# Designing a minibinder for a YCII-related domain

The target is a YCII-related domain-containing protein from Bacillota.

Target sequence: MRFMMIVKASTHSEAGTMPREQFEQMMAAMKKYNDELRKAGVLVAVGGLHPSSNGIRISYPVPGGPPVVTDGPFTEVKELIGGYWFIDVKSREEAIEWAMRAPDPHGLGEGQIELRQVAE

Starting binder sequence: SDFEELDDLVDQLIQALKDGDNDAFEDLVGEIGDLVENYSPDVAERFVELGERVFKELVERDAVPGPLALRFMFARAAALHVVDKALS

The two are predicted to dock like this:
Amino acid sequence: MRFMMIVKASTHSEAGTMPREQFEQMMAAMKKYNDELRKAGVLVAVGGLHPSSNGIRISYPVPGGPPVVTDGPFTEVKELIGGYWFIDVKSREEAIEWAMRAPDPHGLGEGQIELRQVAE
Amino acid sequence: SDFEELDDLVDQLIQALKDGDNDAFEDLVGEIGDLVENYSPDVAERFVELGERVFKELVERDAVPGPLALRFMFARAAALHVVDKALS
Repeated sequence: MRFMMIVKASTHSEAGTMPREQFEQMMAAMKKYNDELRKAGVLVAVGGLHPSSNGIRISYPVPGGPPVVTDGPFTEVKELIGGYWFIDVKSREEAIEWAMRAPDPHGLGEGQIELRQVAE
Repeated sequence: SDFEELDDLVDQLIQALKDGDNDAFEDLVGEIGDLVENYSPDVAERFVELGERVFKELVERDAVPGPLALRFMFARAAALHVVDKALS
């Protein structure tokens, strides 16, 4: 079963700071977490995204008509994505367990990891 | 060479940190990510090595900007994953 673990952007990740000691601890914890995913054989892919200021939306406002291109930035913070993991696990329960083990990627609060199953 | 391009990008990344140019930092991390993911496990391994210089520069700060911490964290994770896939 494949799941996407999506790191949501937050007001802290857009404008906040992380104290040095928390940054060091999170980098070590994140390396350990990613090593565990890899050693378990469940890590398919991992990556970060450019900020939405580099983003492009393509919309199709008219059926059969031409696409419309809109440049970022996009202001809907709850819709912004900072990074992701793809994992391949044996069950939904295993996916939840892996997601719960992830370090807080923002360190300071409002961020979220959204867990979504990939359709077959 | 891809190694020379990576070395130049890392030098620019460190300079962006010293200048406080967060927009340049994020753009450069993205360019490095594209280089690492699309071309060679050897380039990914070199970024893991050079990334220790970037990490050292970040930890010289009393506070790390959240966008920079997030971007560097995932860039390092992606590079390590590329290296691991090449060994398997």

Every structure and every change in binding described here is a computed prediction, unchecked by experiment.

## A77->L

Binder A77, on helix 4, rests against target V46. What does a larger aliphatic side chain do there?

The replacement is predicted to be helpful, and this mutant becomes the incumbent, the design on which further mutants are built. L77 keeps V46 and reaches target M30, N34 and W85, probably filling a largely nonpolar space that alanine leaves open.

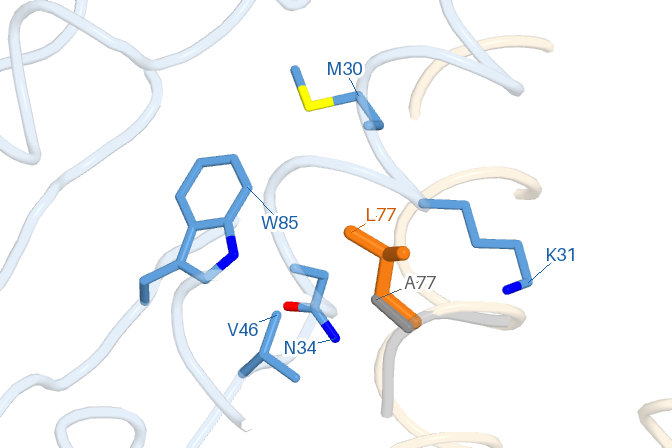
A77->L among target M30, K31, N34, V46 and W85, with the old side chain gray, the new one orange and target residues blue. Only one of the repeated predictions is pictured each time, with dashes for its possible hydrogen bonds; the description keeps to bonds found in a majority of the models.

## R71->Y

On helix 4, binder R71 hydrogen-bonds to the backbone of target L49. How does tyrosine compare?

Tyrosine is predicted to be very harmful. The mutant cannot be placed reliably on the target, so the cause is uncertain, but a rigid ring may fit poorly where a flexible polar chain lay.

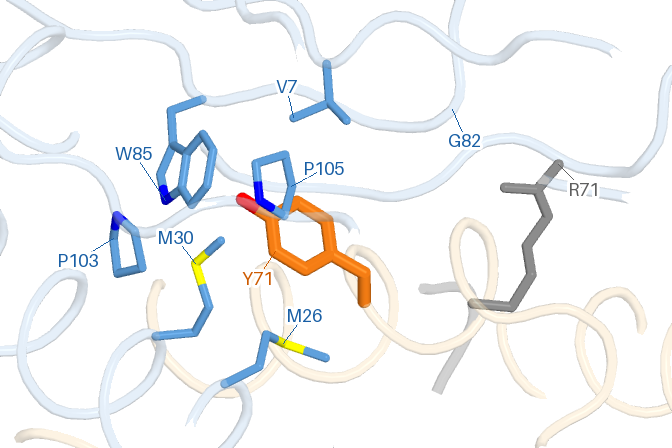
R71->Y overlaid on the incumbent's pose, near target V7, M26, M30, W85 and P105.

## D34->Y/R61->D/P67->Q/H81->L

Binder D34 (helix 2) hydrogen-bonds to target H50, and R61 (helix 3) grazes target R20. On helix 4, P67 meets target S13 and E14, while H81 contacts target L43 and V46 and hydrogen-bonds to the V44 backbone. What happens when all four change?

The combination is predicted to be very harmful, and no dependable binding mode emerges. Lost hydrogen bonds may contribute, though no single replacement can be blamed.

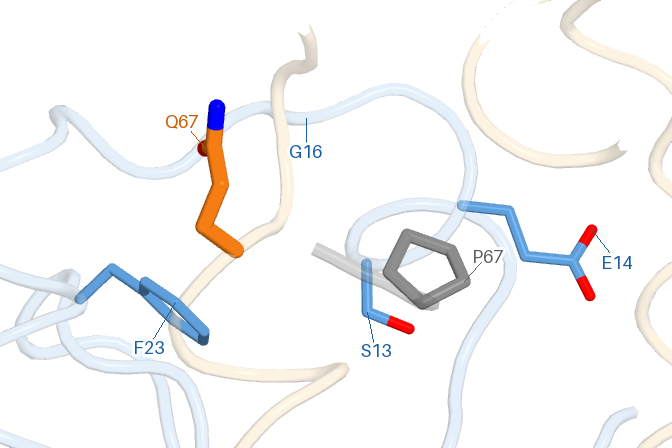
P67->Q overlaid on the incumbent's pose, beside target S13, E14, G16 and F23.

## V59->E

Binder V59, on helix 3, lies against target R20, F23 and E24. How does a negative charge fare here?

It is predicted to be harmful. E59 gains a backbone hydrogen bond with R20 but loses F23 and sits close to the acidic E24. In this pose, repulsion and lost packing probably outweigh the new bond.

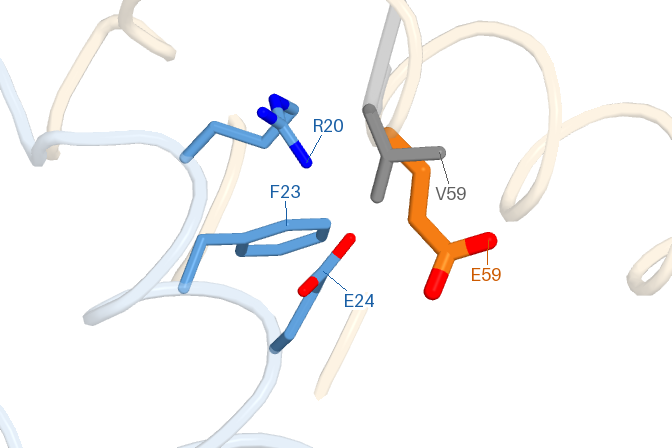
V59->E beside target R20, F23 and E24.

## L77->F

Binder L77 nestles among target M30, N34, V46 and W85. What follows from enlarging it again?

Phenylalanine is predicted to be very harmful, leaving no trustworthy pose. Since leucine outperforms both alanine and phenylalanine, the space seems to suit a medium-sized side chain.

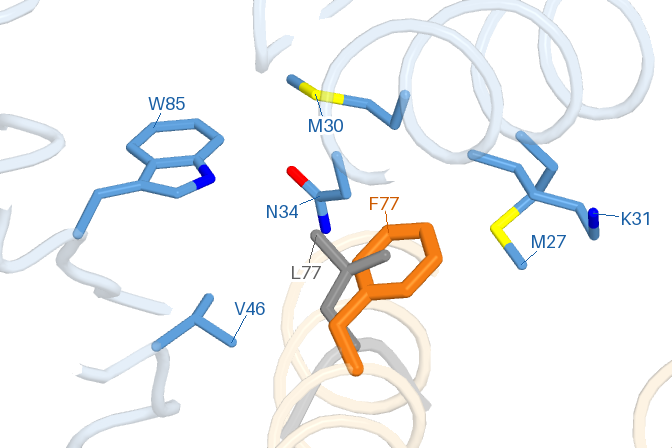
L77->F among target M27, M30, K31, N34, V46 and W85.

## F55->L/G66->T/M73->Y/A78->R

Binder F55 (helix 3) contacts target F23 and M27. On helix 4, G66 shares a backbone hydrogen bond with target G16, M73 lies against target M26, M27 and M30, and A78 skims target V46 and G47. What is the joint effect of replacing them?

Together the replacements are predicted to be very harmful. L55 keeps the same partners, T66 adds target H106, and R78 makes only faint contact. Y73 bonds to the backbone of target M30 but loses M26, while binder L77 loses target W85. The tyrosine may disturb helix 4, though this mutant does not isolate it.

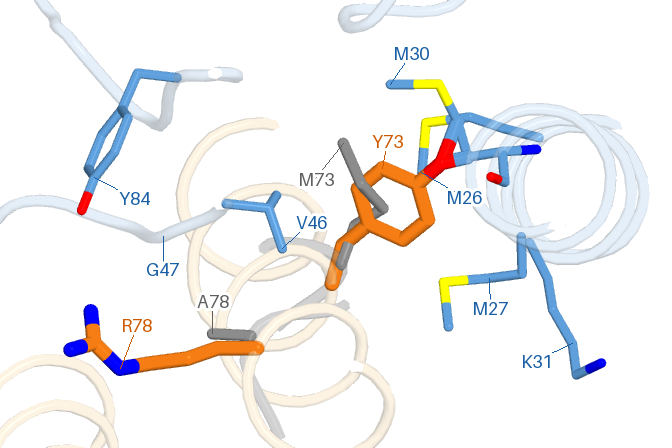
M73->Y/A78->R near target M26, M27, M30, V46, G47 and Y84.

## M73->Q

Binder M73 sits in the cluster of target M26, M27 and M30. What does a polar chain of similar length do?

This replacement is predicted to be harmful. Q73 touches the same methionines and a few contacts appear elsewhere, but binder L77 loses target W85. Burying an amide among nonpolar groups is the likely cost.

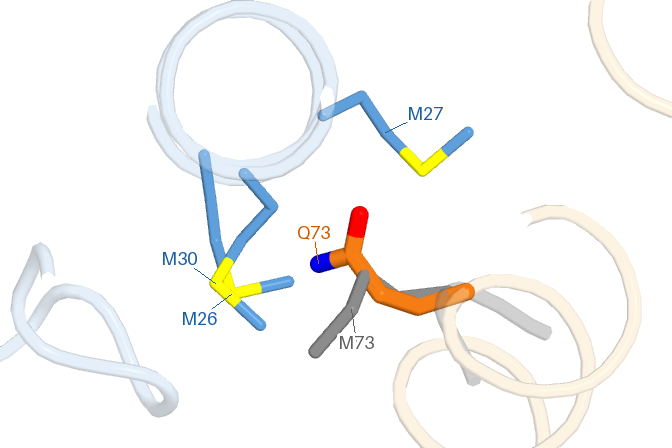
M73->Q against target M26, M27 and M30.

## R71->V

Binder R71 reaches the backbone of target L49. How does a short, branched residue fare instead?

Valine is predicted to be very harmful, and the complex cannot be modelled with confidence. It lacks both reach and polarity and is a poor helix former, any of which might matter.

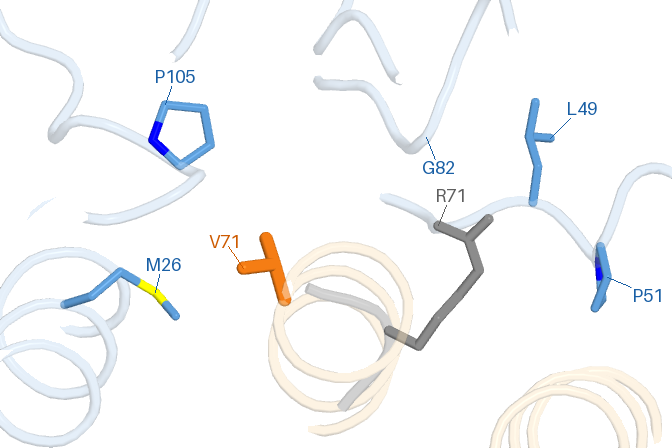
R71->V overlaid on the incumbent's pose, near target M26, L49, P51, G82 and P105.

## F74->N

From helix 4, binder F74 lies across the target's strands at V7, V46, G47, G48, G83, Y84 and W85. What if it becomes asparagine?

The change is predicted to be very harmful, with no reliable placement of the binder. The target's glycines probably leave a hollow that a broad ring fills and a small polar group cannot.

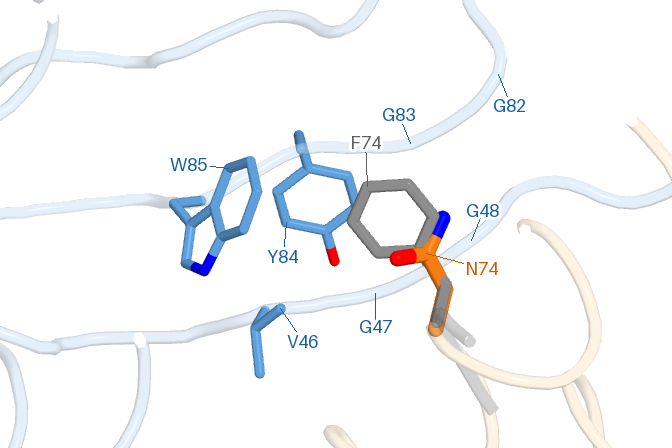
F74->N overlaid on the incumbent's pose, over target V46 to G48 and G82 to W85.

## M73->Y

Binder M73 contacts target M26, M27 and M30. What does tyrosine do as the only replacement?

Alone, it is predicted to be very harmful. Y73 keeps those neighbours and hydrogen-bonds to the backbone of target P105, yet binder L77 again loses target W85. The cluster appears to prefer a pliable nonpolar chain to a stiff ring.

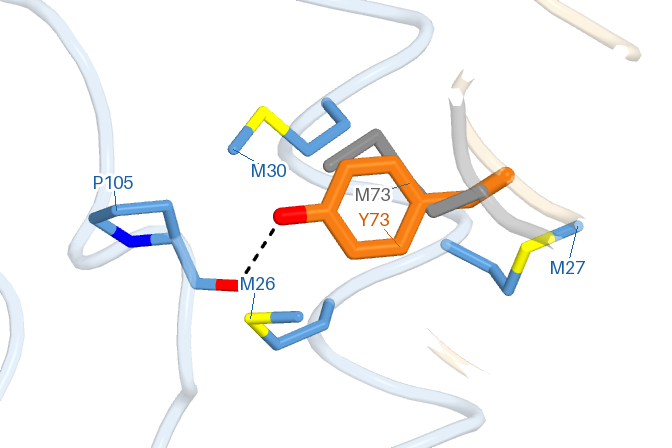
M73->Y with target M26, M27, M30 and P105.

## P65->D/R71->K/F74->M/L77->K

P65, in the binder's strand, brushes target G16 and T17. Binder R71 bonds to target L49, F74 covers the target's strands, and L77 sits by target M30, N34, V46 and W85. How does this set of replacements fare?

The set is predicted to be very harmful and yields no convincing pose. Removing the ring at 74 and burying a charge at 77 are plausible causes, but their effects cannot be separated.

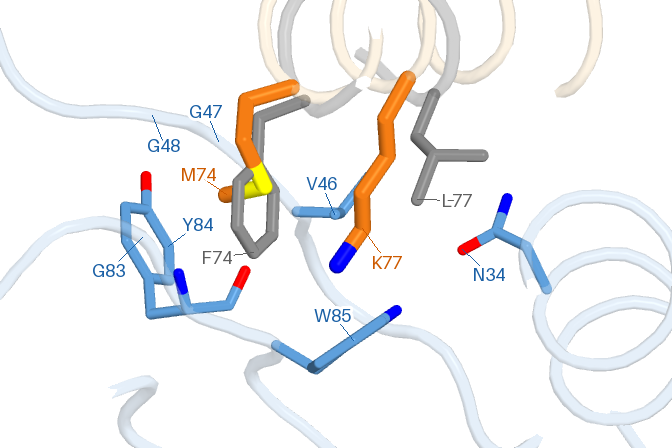
F74->M/L77->K overlaid on the incumbent's pose, near target N34, V46 to G48 and G83 to W85.

## G66->I

Binder G66, at the start of helix 4, meets target G16 through a backbone hydrogen bond. What comes of adding a branched side chain?

Isoleucine is predicted to be helpful, making this mutant the incumbent. I66 keeps the bond and settles against target G16, T17, M18 and H106. Binder A63 also gains target T17, and binder L70 gains target P105. The added packing probably explains the benefit.

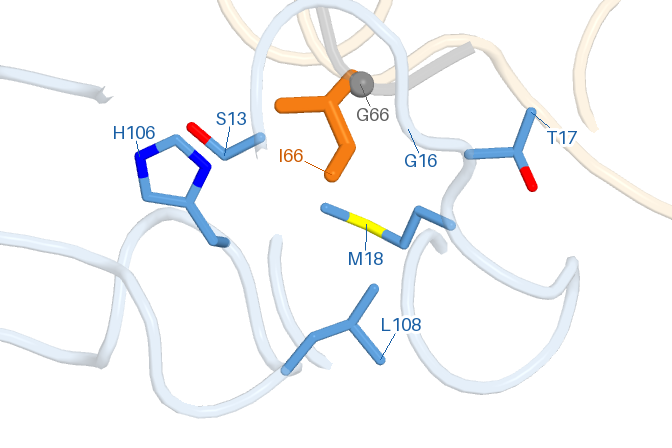
G66->I among target S13, G16, T17, M18, H106 and L108.

## R76->M

Binder R76, on helix 4, now only grazes target M27 and K31. What does removing its charge do?

The replacement is predicted to be harmless, with essentially no change, and the incumbent stays. M76 touches the same residues just as lightly, which suggests that this position contributes little in this pose.

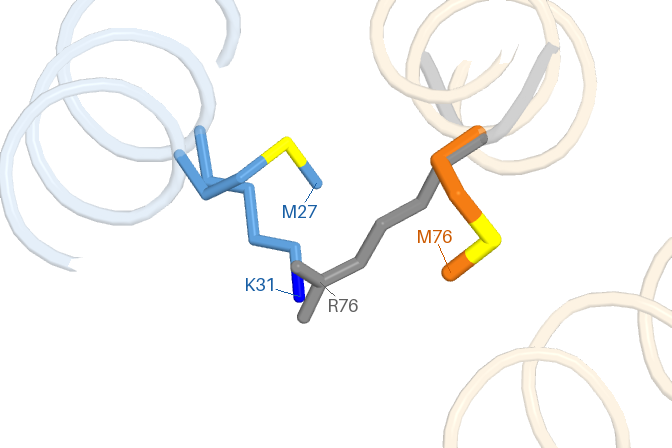
R76->M beside target M27 and K31.

## D27->L/R61->D/D62->Y/L70->G

Binder D27 (helix 2) skims target P51 and N54, and R61 skims target R20. Binder D62, in a loop, pairs its backbone with that of R20, while L70 (helix 4) leans on target P105. What results from changing all four?

This mutant is predicted to be very harmful, and its position on the target is unresolved. Glycine removes packing and may loosen helix 4, but the other replacements could also be responsible.

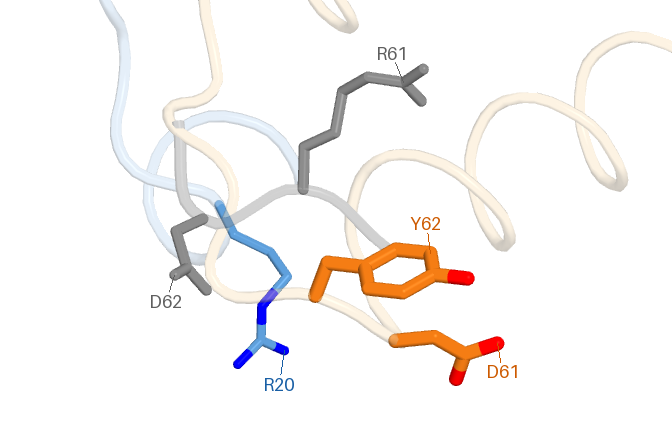
R61->D/D62->Y overlaid on the incumbent's pose, beside target R20.

## R71->Q

Binder R71 still hydrogen-bonds to the backbone of target L49. How does glutamine compare?

It is predicted to be harmless, about level with the incumbent, which is retained. Q71 only brushes target L49, H50 and P51, so the bond and the charge seem dispensable. A flexible polar chain may be enough, although tyrosine and valine were tested before binder I66 was present.

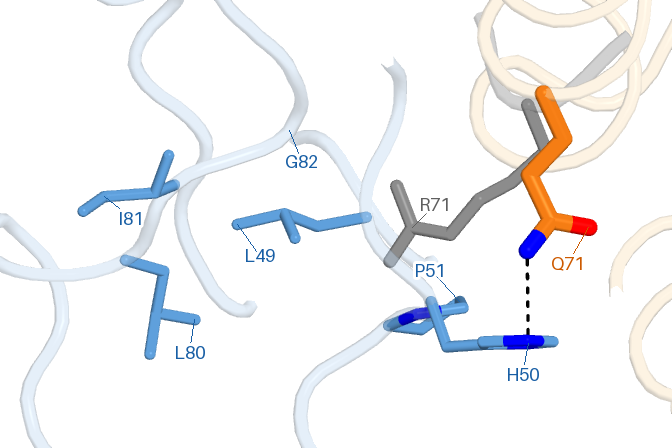
R71->Q near target L49 to P51 and L80 to G82.

## D42->G/V59->E/L70->I/R76->M

Binder D42, on helix 3, has no consistent partner on the target. Binder V59 contacts target R20, F23 and E24, L70 meets target P105, and R76 grazes target M27 and K31. What do these replacements do together?

The combination is predicted to be helpful and becomes the incumbent. I70 contacts target G82 and P105, and M76 closes on target M27 and K31. Neither G42 nor E59 touches the target consistently, which may spare E59 its earlier repulsion.

Binder helix 1 gains contacts: F3 meets target R38, V10 meets target K31, and D7 forms a salt bridge with that lysine. Meanwhile, binder G30 and D34 lose hydrogen bonds to target H50, and binder F55 leaves target F23. The helices seem to rearrange, and no single replacement can take the credit.

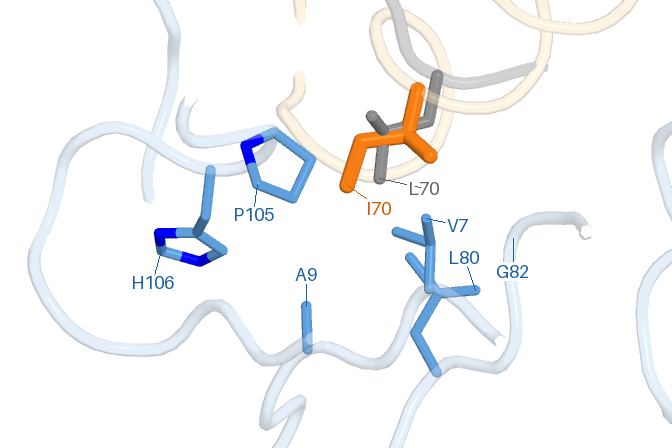
L70->I among target V7, A9, L80, G82, P105 and H106.

## What this target wants from a binder

The last mutant is the best overall and is predicted to bind far better than the starting design. It carries D42->G/V59->E/G66->I/L70->I/R76->M/A77->L.

Final binder sequence: SDFEELDDLVDQLIQALKDGDNDAFEDLVGEIGDLVENYSPGVAERFVELGERVFKELEERDAVPIPLAIRFMFAMLAALHVVDKALS

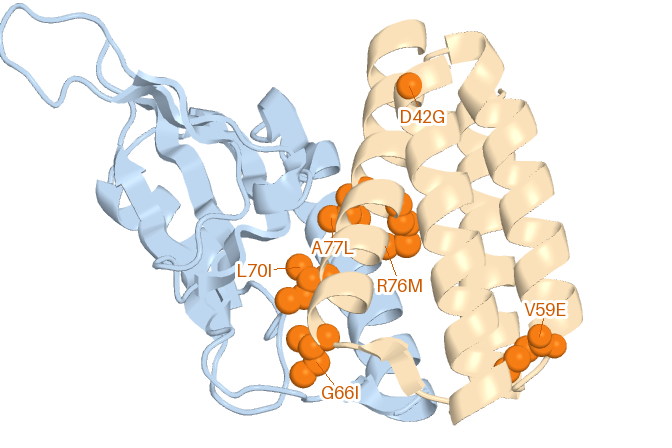
The final complex, with the target pale blue, the binder pale orange and side chains that differ from the start as orange spheres.

The predictions favor a closely fitted nonpolar face on binder helix 4: an aromatic ring at 74 over the target's glycine-rich strands, flexible methionine at 73 against its methionine cluster, medium-sized leucine at 77, and isoleucine at 66 beside target M18 and H106. Position 71 appears to suit a flexible polar residue such as arginine or glutamine.

Around this core, the modelled binder keeps backbone hydrogen bonds from D62, V64 and I66 to target R20, M18 and G16, respectively, and H81 bonds to the backbone of target V44. Binder D7 and D11 pair with target K31, though their individual value is untested.

The predictions disfavor polar amides at binder 73 and 74, aromatic rings at 71, 73 and 77, valine at 71, and an acid at 59 while that position faces target E24.